# Nanobody design against a Planctomycetota carboxypeptidase regulatory-like domain

The target was a carboxypeptidase regulatory-like domain-containing protein from Planctomycetota.

Target sequence, possibly a single domain: MSKERLEQMSGEALKELVPVSGVVKVDGAPQAGVNLYLYDEAGTREITSARTDAEGKYCWSTYQACDGLPAGSYLLAFDYIPKPRKNDTGVDLFRGKYRNPRTGKYKLTVVAGTPQTDVNYEFEMGKSK

Starting nanobody (VHH), numbered sequentially along the chain: EVQLQASGGGLVQPGGSLRLSCAASGITFSDYVMSWYRQAPGKQREVVATINSEGITRYQDSVEGRFTISRDMAKNTVYLQMNSLKPEDTAVYFCNAQDEYSGRDHYWGQGTQVTVSS

Predicted starting complex, target first:
């Protein structure tokens, strides 16, 4: 799709994007179905989200699939809620450990000019102690 | 081919209401997370509301309690009911379909302009 058509759809000039992708592992193995939530630098406004595929891979998308993000600083949050059951709001199997972007523990800096294809994360499944 | 078409935008006074519609073809909602995004001039596009294949919804904090996402499976259409509109809700609104399994397939529709102004 041409830049001009995308600008017509968005209503303004498109921002330059940097491809950003990686793998999520849980307990040492790639994990499908992990949700990634992208927030602004203050951690108060959710911009977009992504979800890992069967191989634990994810990519960020702004205008088209896997086209990346504008350069800048972002905060992240994560959860893992495998298919919620009827009458179940879904239980985050990370037990909330990674869900608050404002802790600032998970920061993403996107730098213009170079794809960032190894932005990987490693988590532990929450314990019920 | 997947096509998404958003409609229902317009000019409305603060405190007013609008209902946006997103007609989809080439997908079924059982495999997709459907979302509404918005983009104000000079700002980065942001998610407003989502509804997953199970019907579970999630909202941006700034719109929770005022906006409602819903879907009609028979019409293959997603709606955004927007109440108590504020000038800061002014934006082009887009619908999006994301494959729930891969997370890598995104489909975007043309946007619809919402303007909240006295």

Every structure and binding outcome here was computed, and none was measured.

## Trial 1: R58S and S102R

The R58S/S102R variant was predicted to bind far worse than the starting design, which remained the template (the best design so far). In the binder's CDR2, Arg58 had rested against target Tyr37 and formed a salt bridge with target Glu46, despite lying near target Arg99. In CDR3, Ser102 had shared a backbone hydrogen bond with target Asp53. The variant could not be placed reliably on the target. Serine lacks arginine's reach and charge, a plausible cause, but neither change was tested alone.

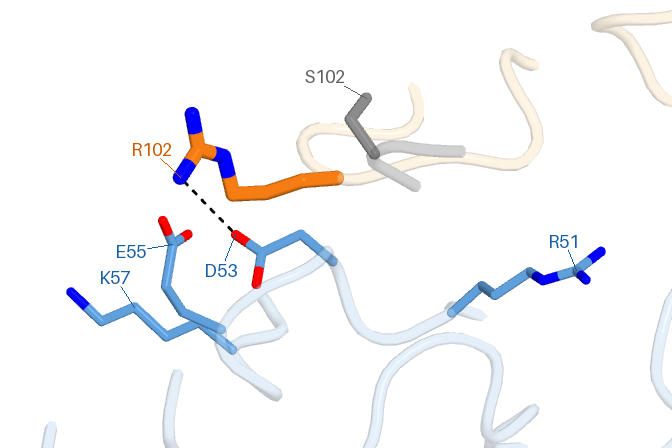
S102R is shown with the old side chain in gray, the new one in orange, and target Arg51, Asp53, Glu55 and Lys57 in blue. Throughout, dashed lines are the polar contacts of just the one model drawn; the text goes by what most predictions agree on, which may be fewer bonds.

## Trial 2: R58N and R104P

R58N with R104P was flagged for a large predicted affinity loss, and the template was kept. No dependable binding pose emerged. Asparagine could not reproduce the salt bridge from binder Arg58 to target Glu46. Binder Arg104 had only brushed the target, but proline restricts the backbone and may have distorted CDR3, so either change could have contributed.

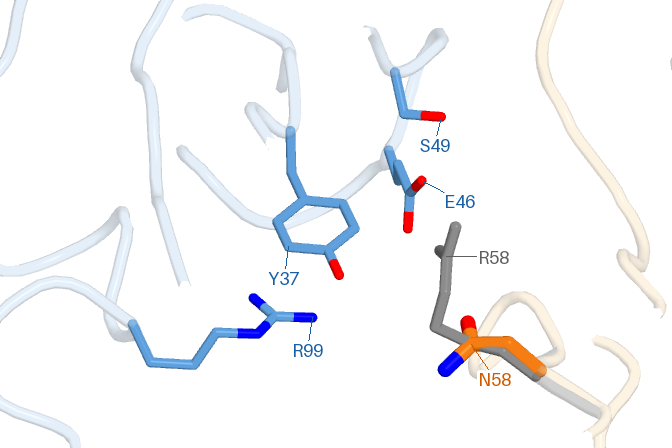
R58N is overlaid on the template's pose beside target Tyr37, Glu46, Ser49 and Arg99.

## Trial 3: R58Y and Y101W

Once R58Y and Y101W were in the sequence, predicted affinity was far lower, and both were dropped. Binder Tyr101 had only grazed target Thr52 and Asp53, and the variant's placement was too uncertain to reveal new contacts. All three variants so far had lacked binder Arg58, which pointed to its removal as the shared problem.

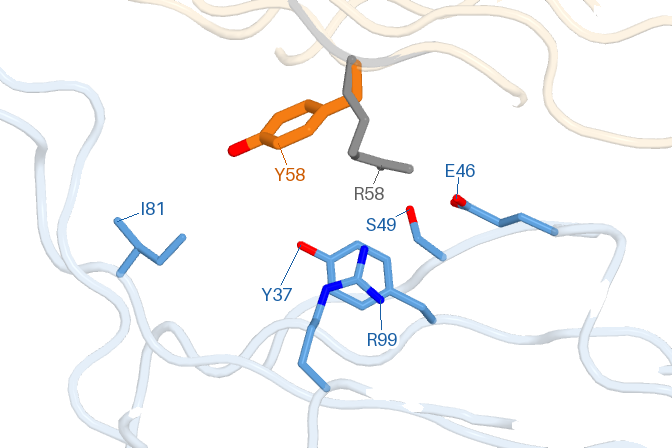
R58Y is overlaid on the template's pose near target Tyr37, Glu46, Ser49, Ile81 and Arg99.

## Trial 4: G103R

When G103R was put into the binder, modelled affinity rose, and the variant became the template. Gly103 in CDR3 had made only glancing contact with target Arg51, whereas the arginine lay against target Ala50 and Arg51. The added contact surface probably outweighed the cost of bringing two positive charges together.

Nearby, binder Glu100 traded its backbone hydrogen bond to target Arg51 for a salt bridge. Binder Tyr101 and Arg104 gained hydrogen bonds to the target backbone at Ala54 and Lys57, respectively, while binder Tyr37 lost its packing against target Thr48.

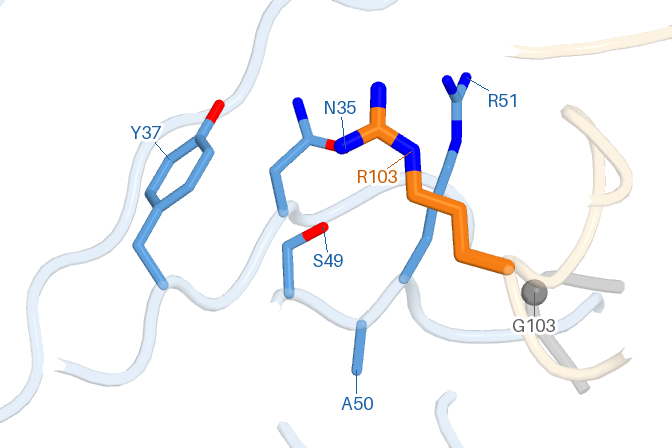
G103R is shown with target Asn35, Tyr37, Ser49, Ala50 and Arg51.

## Trial 5: V33Q and D99N

V33Q and D99N in the binder were expected to raise affinity greatly, and both joined G103R in the template. Their own contacts did not explain the gain. Neither Val33 in CDR1 nor Asp99 in CDR3 had touched the target consistently. Afterwards, Gln33 just reached target Ser49, and Asn99 still had no steady partner.

The surrounding interface shifted, however. Binder Tyr37 and Val47 settled against target Thr48, and binder Arg45 hydrogen-bonded to the backbone of target Thr62. Binder Arg103 now formed a salt bridge with target Asp53 and lay along target Lys57, Tyr58 and Cys59. Some contacts disappeared, including the salt bridge from binder Glu100 to target Arg51. The benefit may have come indirectly through loop shape, and could not be assigned to either change alone.

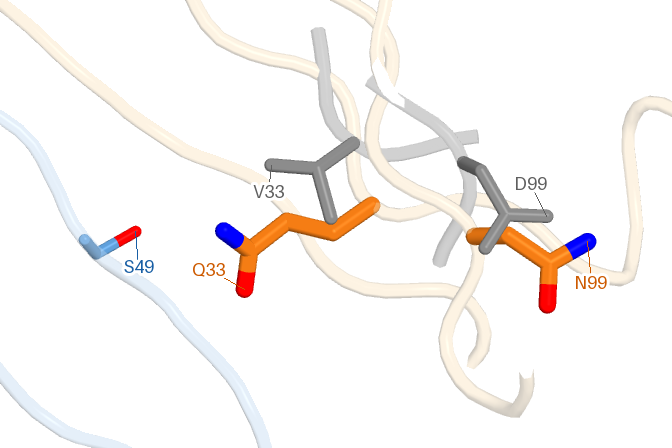
V33Q and D99N are shown with target Ser49.

## Trial 6: E54D and R103G

For the E54D/R103G variant, computed affinity was lower than the template's, so neither change was kept. In CDR2, the shorter Asp54 preserved the salt bridge that Glu54 had made with target Lys83. Binder Gly103 gave up arginine's packing and its salt bridge to target Asp53, and only skimmed the surface. Given trial 4, the return to glycine was the likelier cause.

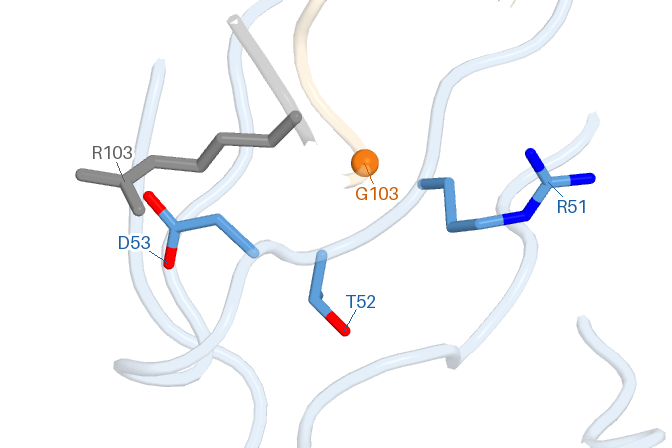
R103G is shown near target Arg51, Thr52 and Asp53, with the template overlaid on the variant's pose.

## Trial 7: Q98H and R103Y

The Q98H/R103Y variant was predicted to bind far worse and was set aside. Binder Gln98 had hydrogen-bonded to target Ser49, while histidine instead leaned on target Ala50. Binder Tyr103 covered much the same patch as arginine and also reached target Cys66, but its neutral ring could not form a salt bridge with target Asp53. Packing apparently did not make up for the lost polar interactions, though each change's share was unclear.

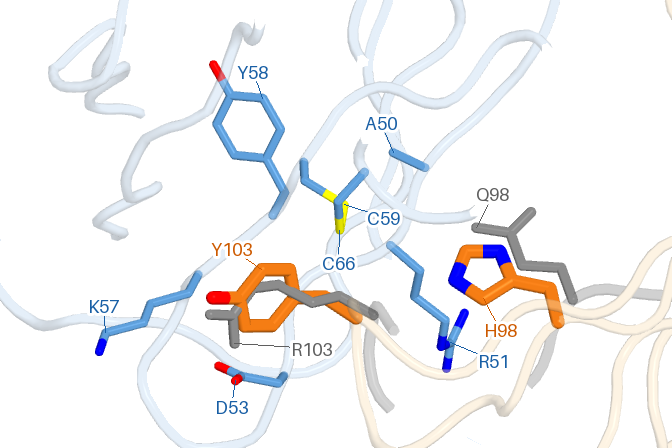
R103Y and Q98H are shown with target Ala50, Arg51, Asp53, Lys57, Tyr58, Cys59 and Cys66.

## Trial 8: Y101N

Y101N drew a flag for a predicted loss of affinity, leaving the template as it was. Binder Tyr101 had rested on target Lys83, whereas the smaller asparagine made only faint contact with target Asp53. An aromatic ring offers a broad face to lysine's hydrocarbon stem, and losing that contact probably accounted for the decline.

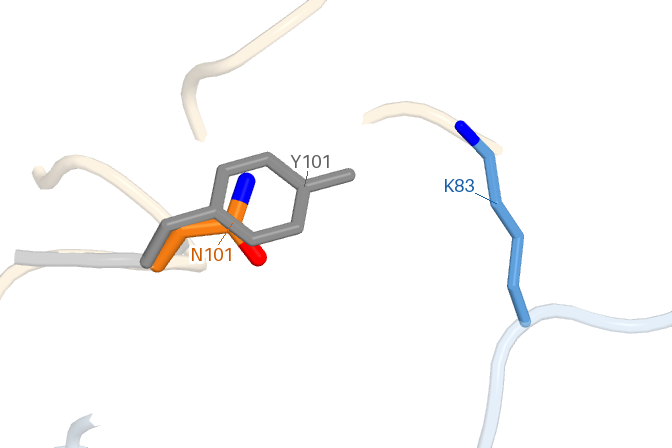
Y101N is shown with target Lys83.

## Trial 9: R58Y and H106N

With R58Y and H106N in the sequence, modelled affinity was much lower, and neither was carried forward. Binder His106 had sat against target Ser61 and Ala65, but without a trustworthy pose, asparagine's effect there was unknown. The result resembled the earlier replacements of binder Arg58, each of which had removed the charge that paired with target Glu46.

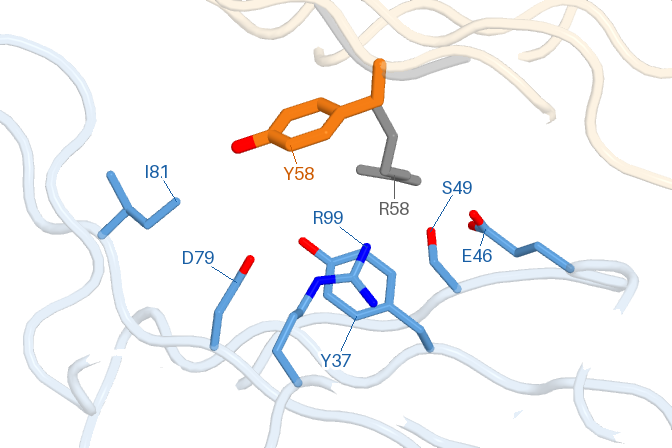
R58Y is overlaid on the template's pose among target Tyr37, Glu46, Ser49, Asp79, Ile81 and Arg99.

## Trial 10: R104E

Putting R104E into the binder made predicted affinity fall, so the template kept Arg104. Both side chains only grazed target Ala65 and Cys66, which left no local explanation. Farther away, binder Arg45 lost its hydrogen bond to target Thr62, and binder Val47 shifted its backbone hydrogen bond from target Glu46 to Ile47. The charge reversal may have altered how the binder sat.

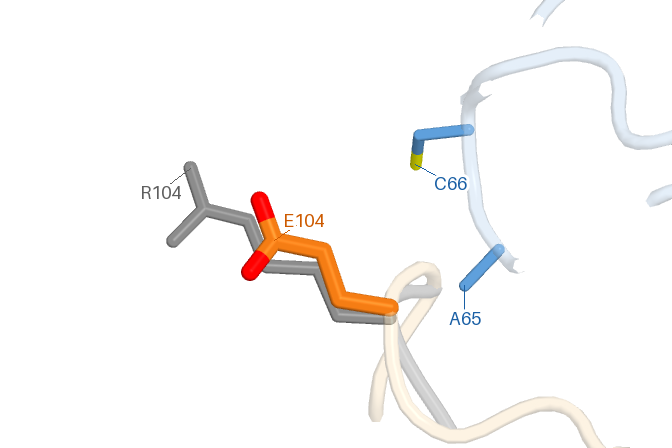
R104E is shown with target Ala65 and Cys66.

## Trial 11: E100Y

E100Y in the binder was expected to lower affinity and was not adopted. Binder Glu100 had lain against target Arg51, hydrogen-bonded to it through the backbone, and formed a salt bridge with target Lys83. Tyrosine contacted target Arg51, Lys83 and Pro84 but kept neither polar interaction. New hydrogen bonds formed nearby, while the one from binder Tyr37 to target Thr48 disappeared. This positively charged patch seemed to prefer an acidic partner to a larger neutral one.

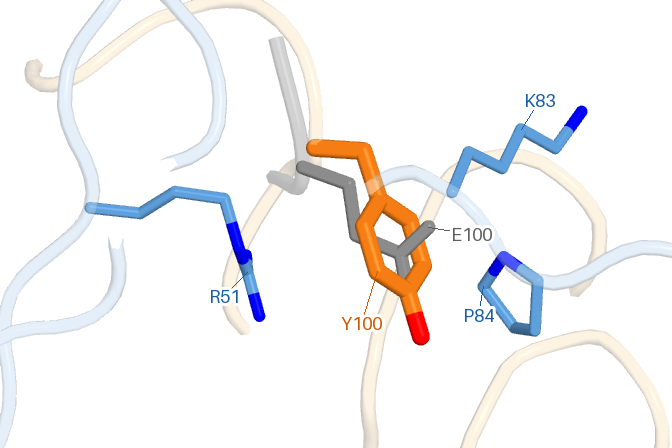
E100Y is shown with target Arg51, Lys83 and Pro84.

## Trial 12: R58W

Against the template, the computed affinity of variant R58W was far lower, and the change was discarded. Again no reliable pose was found, this time with binder position 58 changed alone. Tryptophan could not replace the salt bridge to target Glu46 and may have fitted poorly beside target Tyr37. Since the serine, asparagine and tyrosine variants fared similarly, the site appeared to need arginine's combination of length and positive charge.

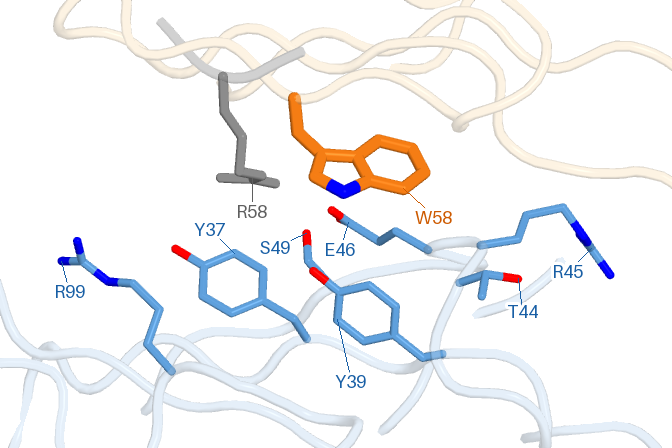
R58W is shown with target Tyr37, Tyr39, Thr44, Arg45, Glu46, Ser49 and Arg99.

## Trial 13: E100R and R103K

The E100R/R103K variant was predicted to bind worse, and the template stood. Binder Lys103 retained arginine's salt bridge to target Asp53 and its packing along target Lys57 to Cys59. Binder Arg100, however, lost glutamate's salt bridge to target Lys83 and placed a positive charge beside target Arg51. In line with trial 11, E100R was the more probable cause, although R103K was not tested separately.

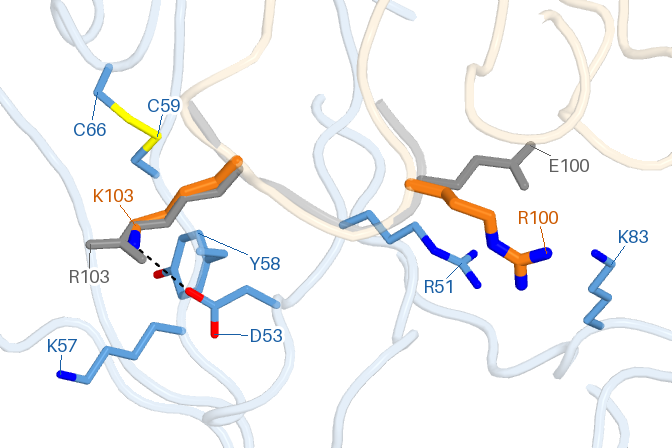
R103K and E100R are shown with target Arg51, Asp53, Lys57, Tyr58, Cys59, Cys66 and Lys83.

## Trial 14: R103T and H106T

The flag on R103T with H106T was a predicted drop in affinity, so neither entered the template. Binder Thr103 touched target Ala50 and Arg51 and hydrogen-bonded to the latter's backbone, but the salt bridge to target Asp53 was gone. Binder Thr106 kept histidine's contact with target Ala65 and lost the one with Ser61. Shortening either side chain could have contributed.

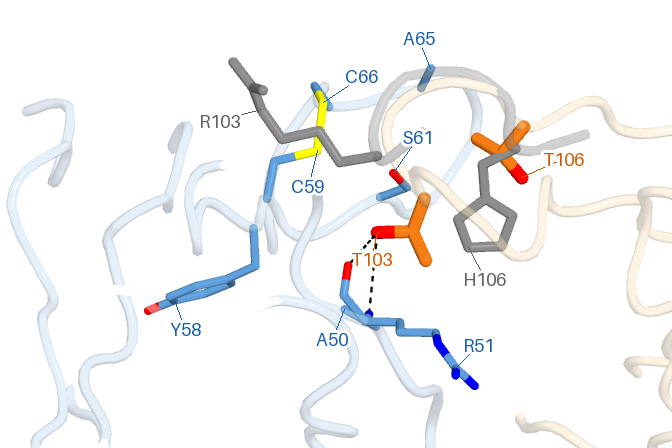
R103T and H106T are shown with target Ala50, Arg51, Tyr58, Cys59, Ser61, Ala65 and Cys66.

## Trial 15: R104T

Once R104T was in the sequence, expected affinity was lower, and the template was retained. Threonine sat against target Cys66, whereas arginine had only brushed that residue and target Ala65, so the contacts did not explain the loss. Together with R104E, the result suggested that binder Arg104 helped through longer-range electrostatics or loop shape.

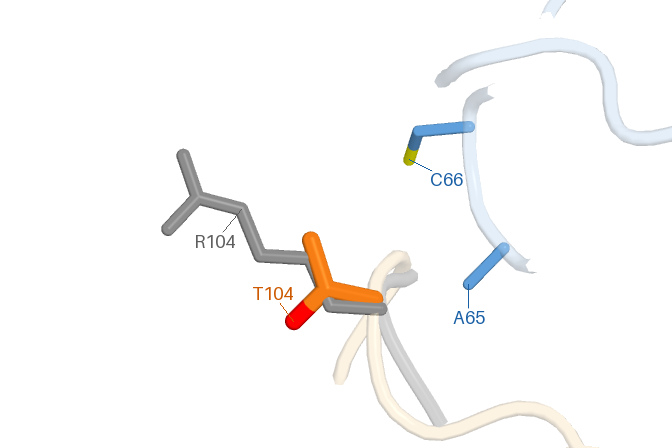
R104T is shown with target Ala65 and Cys66.

## Final design

The best design came from trial 5 and carried V33Q, D99N and G103R. It was predicted to bind far better than the starting nanobody, with a confidently modelled interface.

Final sequence: EVQLQASGGGLVQPGGSLRLSCAASGITFSDYQMSWYRQAPGKQREVVATINSEGITRYQDSVEGRFTISRDMAKNTVYLQMNSLKPEDTAVYFCNAQNEYSRRDHYWGQGTQVTVSS

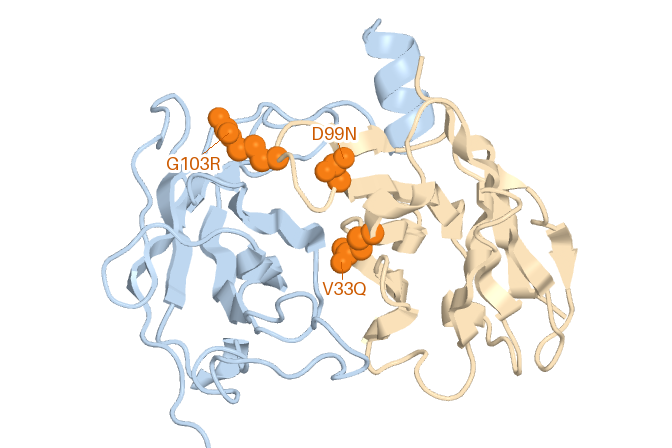
The final complex is shown with the target in pale blue, the binder in pale orange, and the V33Q, D99N and G103R side chains as orange spheres.

## What the predictions favored

The predictions favored long, charged binder side chains matched to opposite charges on the target. The clearest case was Arg58, against target Glu46 and Tyr37. Binder Arg103 paired with target Asp53 while covering Lys57 to Cys59, and binder Glu100 suited the basic patch at target Arg51 and Lys83. That lysine also met an acid at binder position 54 and an aromatic ring at 101. Binder Gln33 and Asn99 were favored as a pair, and Arg104 was also preferred, despite little direct contact from any of them.

Binder Gln98 and His106 added contacts but were changed only alongside other residues. The binder's framework also carried part of the interface, including Tyr37, Val47, Phe94 and Trp108, though no alternatives were tried there.

Above all, the predictions argued against replacing binder Arg58 with a small polar or aromatic residue. They also disfavored removing the acid at binder position 100, the ring at 101, or the positive side chains at 103 and 104, even when the replacement offered new packing.